Substitutions in a nanobody against a halobacterial output domain

The target is a halobacterial output domain-containing protein from an unclassified Haladaptatus.

Target sequence: MHTTNSPHETTNGSRSGERISQRVVLAVANRADVQVNELPPLYDFLDPDALNAVVRSNDADLELSFSFAGYRVTVESDGTVQVRQEA

Starting nanobody, numbered sequentially along the chain: QVQLQESGGGLVQAGGSLRLSCAASGGTVIDYNMGWFRQAPGKEREFVAASAARRDVLYYADSVRGRFTISRDNAKNTVYLEMNSLKPEDTAVYYCAASTSKRFRPAALSAYDFWGQGTQVTVSS

The two are predicted to dock like this:
Amino acid sequence: MHTTNSPHETTNGSRSGERISQRVVLAVANRADVQVNELPPLYDFLDPDALNAVVRSNDADLELSFSFAGYRVTVESDGTVQVRQEA
Amino acid sequence: QVQLQESGGGLVQAGGSLRLSCAASGGTVIDYNMGWFRQAPGKEREFVAASAARRDVLYYADSVRGRFTISRDNAKNTVYLEMNSLKPEDTAVYYCAASTSKRFRPAALSAYDFWGQGTQVTVSS
Repeated sequence: MHTTNSPHETTNGSRSGERISQRVVLAVANRADVQVNELPPLYDFLDPDALNAVVRSNDADLELSFSFAGYRVTVESDGTVQVRQEA
Repeated sequence: QVQLQESGGGLVQAGGSLRLSCAASGGTVIDYNMGWFRQAPGKEREFVAASAARRDVLYYADSVRGRFTISRDNAKNTVYLEMNSLKPEDTAVYYCAASTSKRFRPAALSAYDFWGQGTQVTVSS
């Protein structure tokens, strides 16, 4: 019996912000050592257009910084997510 | 209509720091998306940093990441740009701008309806 764990996920440019939002929630859940469903809704803290602005900018590479669930989250234009606990 | 007045520019040595202020009148900064832009001689005006209305959401151009900080003091109706580790490439006129757009695009000049007159920052090597 064969089990293969292959990434078949296809990234759609019109949905890059939705995938980044999933990375943010997962990154914060991991940092906080909780399940994703224990976090407040991300979009109570951030308009969905903010993630799209970072990953779809034609004007300049951007960094987004915001507070979520007690953490400072940064998102770079290449999709990199960093989570730091707020002081 | 909101009116914006920048201050705090000047001459500083490379590696130094400055804090720019953008005082608003005729409107309350908390209701506006607020941005900083800069324009060097012979170049187009470019995005530096922005702060979204009503939320703790900040944007930075990659060129200033880790060196510049945008902040607000709503009680003073003022927005700041703290600039650290300044380089000669940061020499420019710095402009404060405000937007009421619900679909905010922080780096787009056309997203901003109100502009200050600018303050000169000169960084010597």

All structures and changes in binding are computed, and none has been confirmed by measurement.

In trial 1, the binder substitutions R55->S, L58->W and Y59->L are predicted to reduce affinity sharply relative to the starting design, which serves as the template. In the template's CDR2, R55 lies against target F45 and forms a salt bridge with target D47, L58 hydrogen-bonds backbone to backbone with target S65, and Y59 rests on target A50 and L64. The variant has no reliable pose, so the loss cannot be traced to any one change.

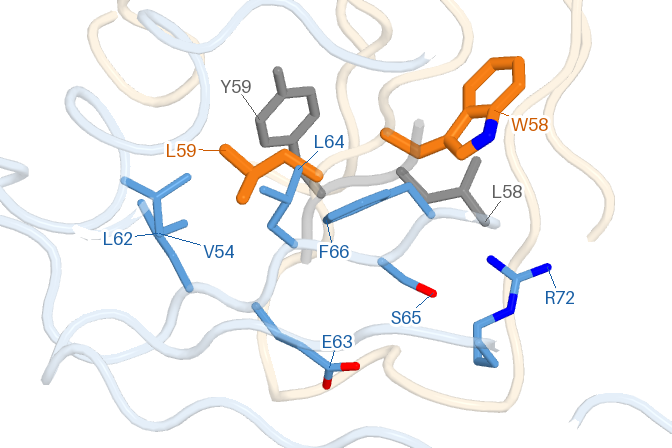
Y59->L and L58->W near target L64 and S65, with old side chains gray, new ones orange and target residues blue. In every panel, a dashed line is a polar contact in that particular model; only those that persist from model to model count as bonds in the text.

In trial 2, D56->G, P106->Y and A108->D likely lose heavily to the template on binding, and no dependable pose emerges. Glycine cannot keep D56's hydrogen bond to target S67 or salt bridge to target R72. In CDR3, a bulky ring replaces the proline touching target A53, and D108 could repel target D59.

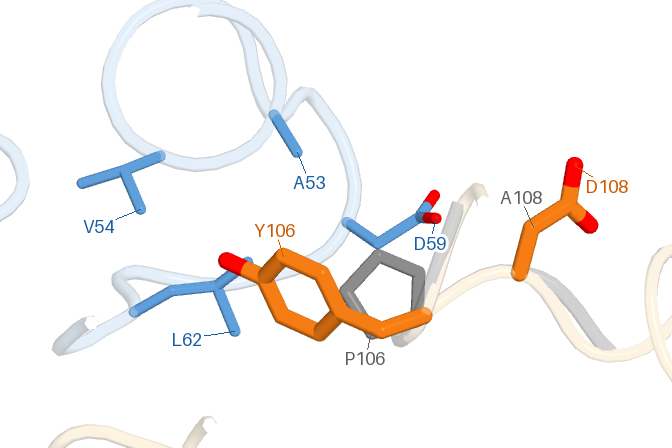
P106->Y and A108->D overlaid on the template's pose, near target A53 and D59.

In trial 3, A52->E in CDR2 renders the binder more potent in the prediction, and this variant becomes the template. A52 has no lasting target contact, and E52 only grazes target A50. Meanwhile R55 loses target F45 and D47, and Y59 loses target A50. These contacts do not explain the gain.

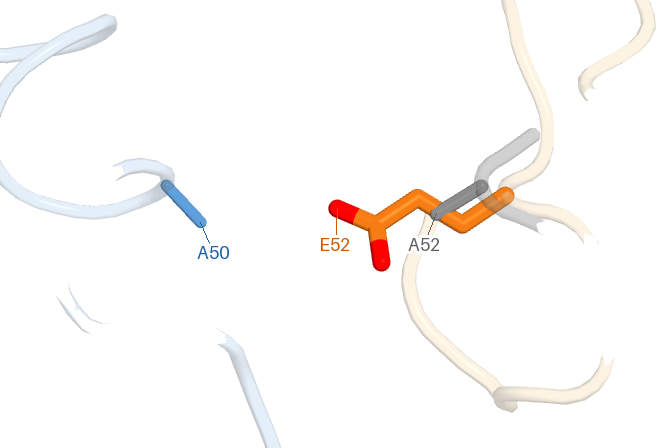
A52->E beside target A50.

In trial 4, the CDR3 substitutions R103->S, F104->L and A108->R seem not to matter for predicted binding. S103 hydrogen-bonds to target D49, which R103 only brushes in this template. R108 gains packing and a salt bridge with target D59, while neither residue at 104 holds a contact. The new polar interactions bring no net benefit, and the template stays.

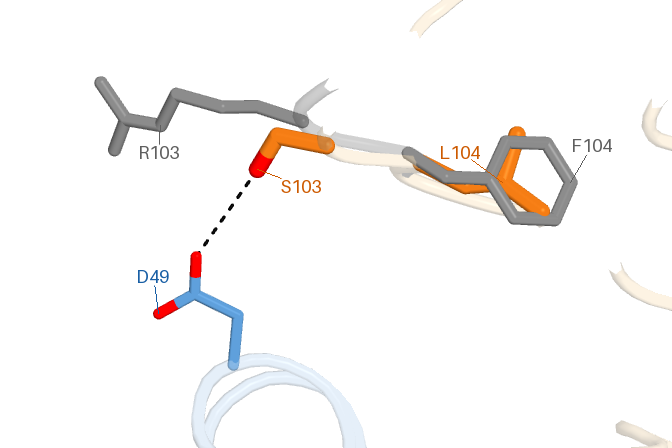
R103->S and F104->L, with target D49.

In trial 5, the variant with F104->L, A108->R and L109->E shows essentially unchanged predicted binding. R108 again pairs with target D59, and Y59 regains target A50. Positions 104 and 109 stay off the target before and after, which may be why they tolerate these changes.

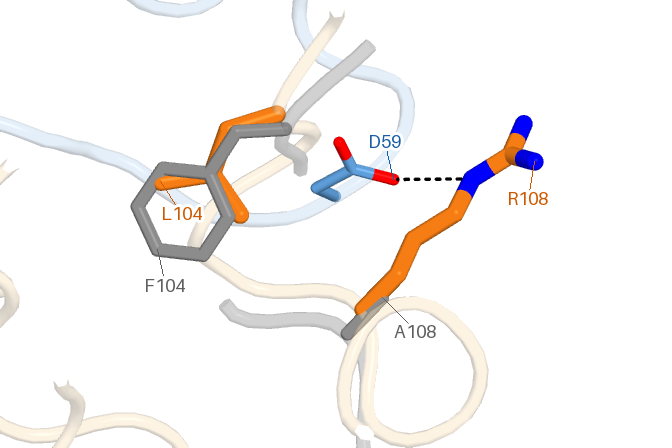
A108->R and F104->L, with target D59.

In trial 6, F104->L alone is predicted to preserve the template's affinity. L104 gains marginal contact with target A53, while A107 loses its packing on target L62. The aromatic ring at 104 appears dispensable.

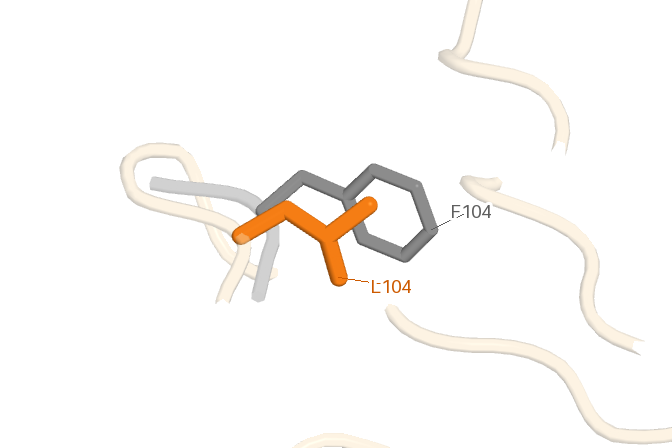
F104->L, with no target residue near enough to draw.

In trial 7, F104->L, A108->R and A111->N likely tie with the template on binding. L104 again grazes target A53, A107 leaves target L62, and R108 bridges to target D59. CDR3 position 111 has no stable target contact as either alanine or asparagine.

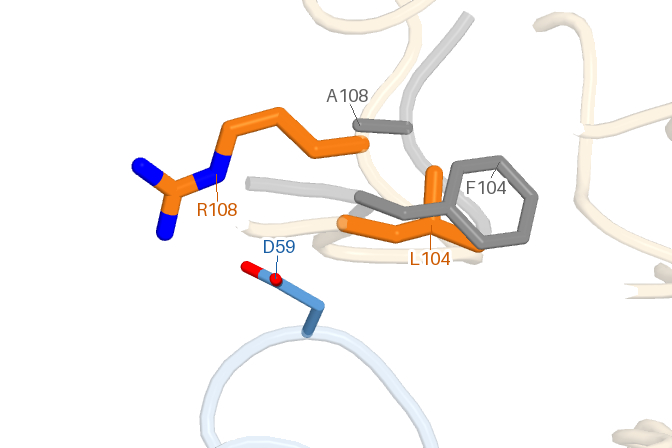
A108->R and F104->L, shown with target D59.

In trial 8, A108->R alone leaves the binder neither more nor less potent in the model. Unlike alanine, arginine reaches target D59, packing against it and forming a salt bridge. The cost of desolvating the charges and ordering a flexible side chain may cancel the attraction. The template still carries only A52->E.

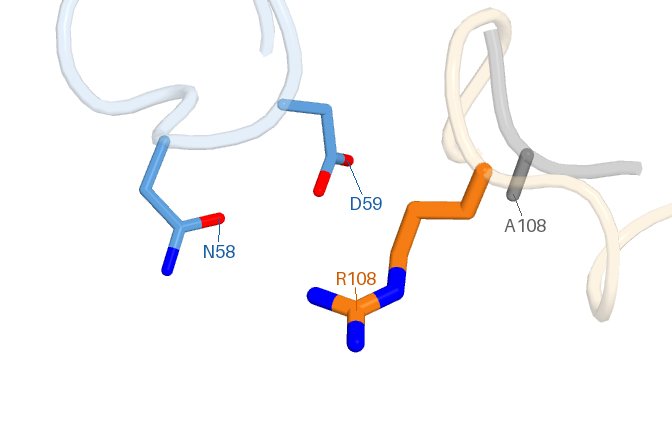
A108->R beside target N58 and D59.

In trial 9, R55->F, D56->N and Y59->R seem to hurt predicted binding severely, leaving no credible pose. In the template, R55 packs on target L46, Y59 covers target V54 and L64, and D56 touches target S67 and pairs with target R72, despite lying near the like charge of target E86. Asparagine gives up that ion pair, and R59 would bring charge to a hydrophobic patch.

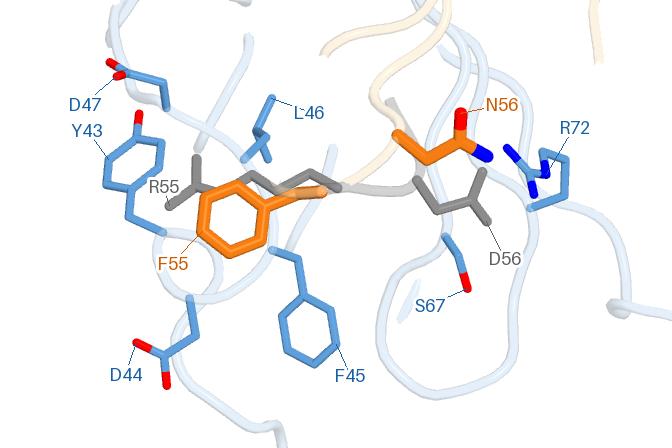
R55->F and D56->N overlaid on the template's pose, near target L46, D47, S67 and R72.

In trial 10, the variant with T28->L, E52->R and R105->G shows much poorer predicted binding and cannot be placed reliably. T28 in CDR1 and R105 in CDR3 have no persistent target contacts, and E52 only skims target A50. The contacts offer little explanation, although the charge reversal or the flexible glycine could disturb the loops.

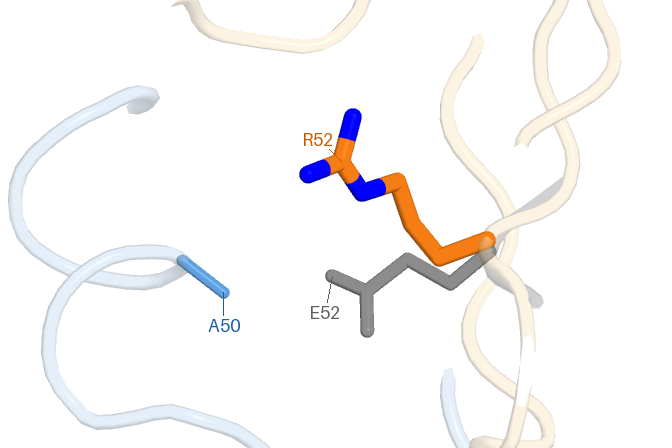
E52->R overlaid on the template's pose, near target A50.

In trial 11, R55->M, D56->H and Y59->N are predicted to reduce affinity greatly, with no trustworthy pose. Histidine lacks the negative charge that pairs D56 with target R72. Methionine might still pack on target L46, but small, polar asparagine seems a poor substitute for the ring on target V54 and L64.

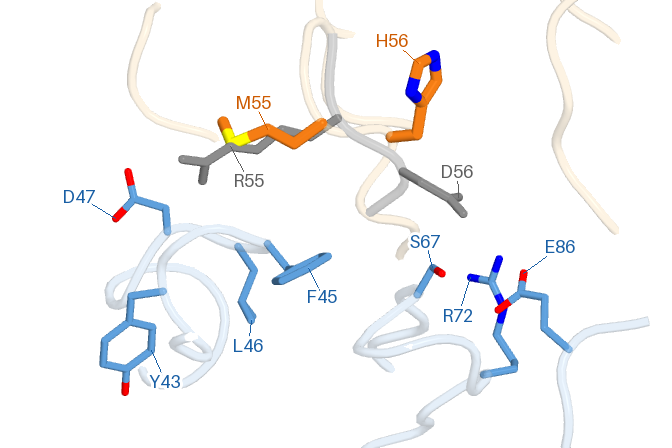
R55->M and D56->H overlaid on the template's pose, near target L46, D47 and R72.

In trial 12, R55->L, V57->Y and Y59->L likely lose to the template by a wide margin, and the pose is uncertain. R55 and V57 both pack on target L46, where tyrosine may be too large, and leucine offers target V54 and L64 less surface than Y59. Nonpolar character alone does not appear sufficient here.

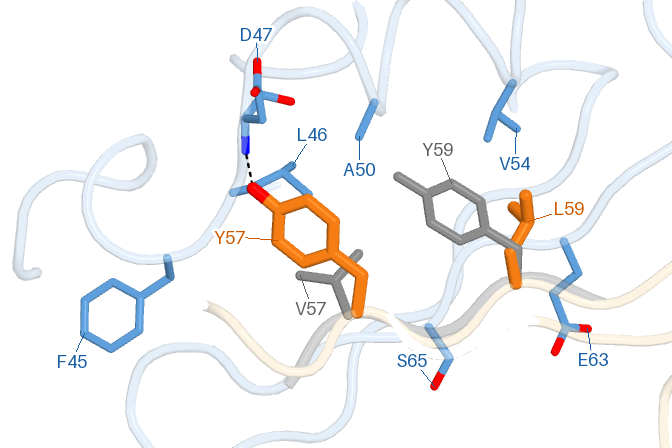
V57->Y and Y59->L near target L46, A50 and V54.

In trial 13, E52->L, D56->L and L58->N render the binder far less potent in the prediction, without a well-defined pose. The charge facing target R72 is removed, along with the glutamate near target A50. L58 binds target S65 through its backbone, which asparagine could also do in principle, though it may favor that extended conformation less.

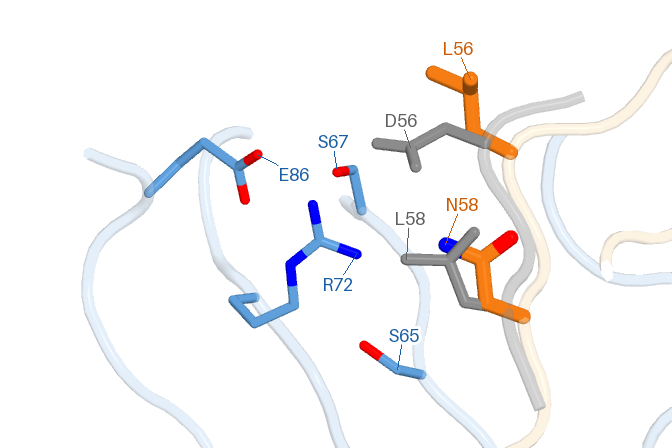
D56->L and L58->N near target S65, S67 and R72.

In trial 14, A107->F in CDR3 seems to hurt predicted binding. A107 packs on target L62, whereas F107 touches both target L62 and D59, and Y59 regains target A50. The added contact does not pay off, perhaps because the ring crowds a site suited to alanine or shields the target's carboxylate from water.

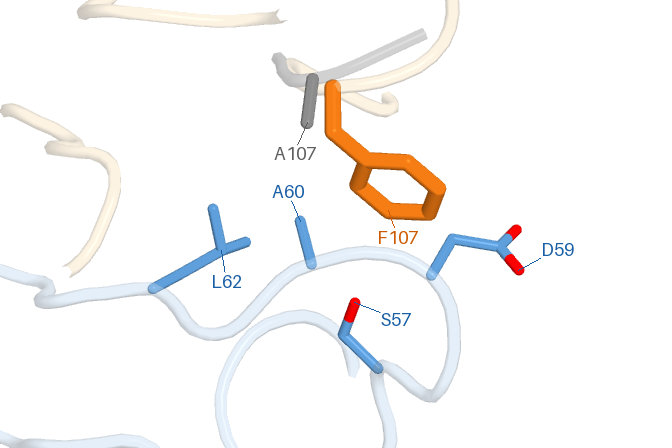
A107->F beside target D59, A60 and L62.

In trial 15, the variant with R54->G, V57->I and L109->P shows much poorer predicted binding. I57 keeps valine's contact with target L46 and adds target L64, while positions 54 and 109 remain off the target. These contacts do not account for the loss. Glycine and proline may reshape CDR2 and CDR3, but neither is tested alone.

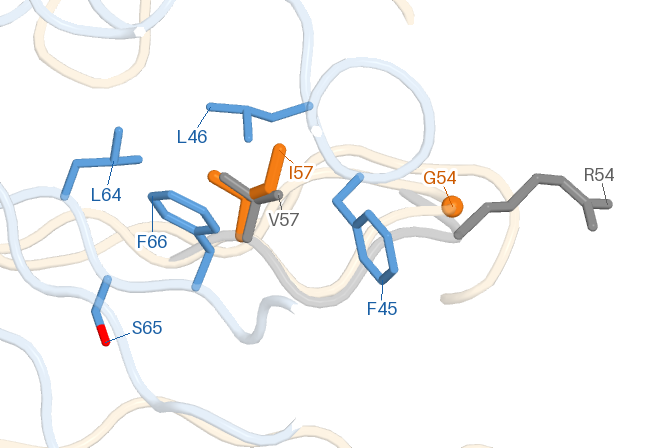
V57->I and R54->G near target L46 and L64.

In trial 16, R55->S alone is predicted to reduce affinity sharply. R55 packs on target L46, but serine holds no target contact. Neighboring D56 gains hydrogen bonds to target S67, including its backbone, yet loses the salt bridge with target R72. The long arginine thus appears to supply packing and help position the loop, and its loss may also contribute to the result of trial 1.

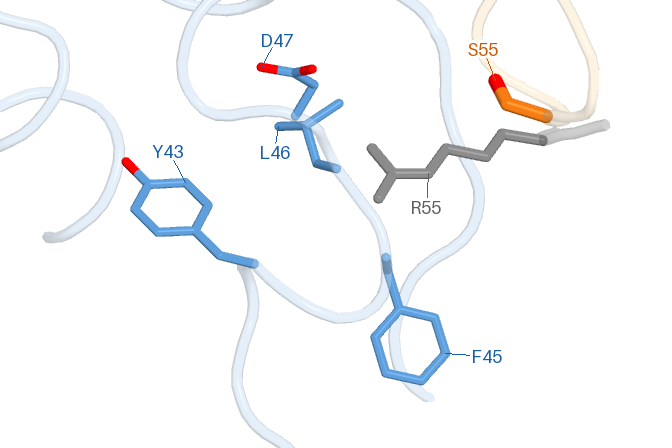
R55->S near target F45, L46 and D47.

In trial 17, E52->A, R103->P and A108->R likely win on binding against the template, and all are carried forward. P103 packs on target D49, which R103 only brushes, and R108 forms its salt bridge with target D59. The restored A52 makes no steady contact, but R55 recovers target F45 and D47 and hydrogen-bonds to the backbone of target D44. Proline may stiffen CDR3 usefully. However, it is never tested alone, and A108->R is neutral by itself, so the gain belongs to the combination.

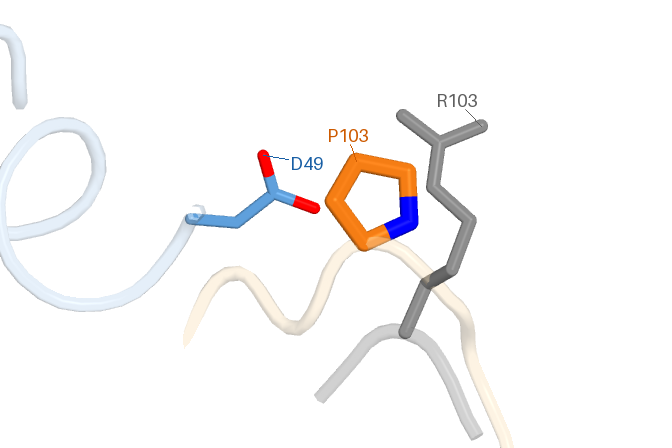
R103->P beside target D49.

This variant is the best overall and differs from the start only by R103->P and A108->R. It is predicted to bind far better than the starting design, with moderate confidence in the modelled interface.

Final sequence: QVQLQESGGGLVQAGGSLRLSCAASGGTVIDYNMGWFRQAPGKEREFVAASAARRDVLYYADSVRGRFTISRDNAKNTVYLEMNSLKPEDTAVYYCAASTSKPFRPARLSAYDFWGQGTQVTVSS

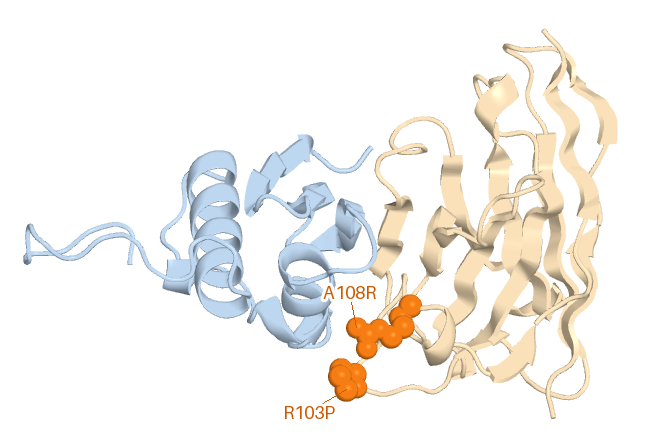
The final complex, with the target pale blue, the binder pale orange and side chains that differ from the start as orange spheres.

The predictions favor an interface built on CDR2 and the adjoining framework. Binder L58, Y60 and D62 pair through their backbones with target S65, E63 and D61, while binder R65 forms salt bridges with target E63 and E76. Position 55 favors a long, basic side chain along target residues 44 to 47, and it is the only position where a lone substitution causes a large predicted loss. An acid at 56 facing target R72, a compact hydrophobic residue at 57 on target L46, and an aromatic ring at 59 on target V54 and L64 also appear suitable, although these positions are changed only in combinations.

Target L62 is met by binder F47 and A107, and alanine is favored over phenylalanine at 107. Proline at 103 against target D49 and arginine at 108 against target D59 are favored together with A52, while 104, 109 and 111 tolerate some change. The predictions argue against shortening R55, replacing several CDR2 residues at once, or assuming that an extra contact means tighter binding.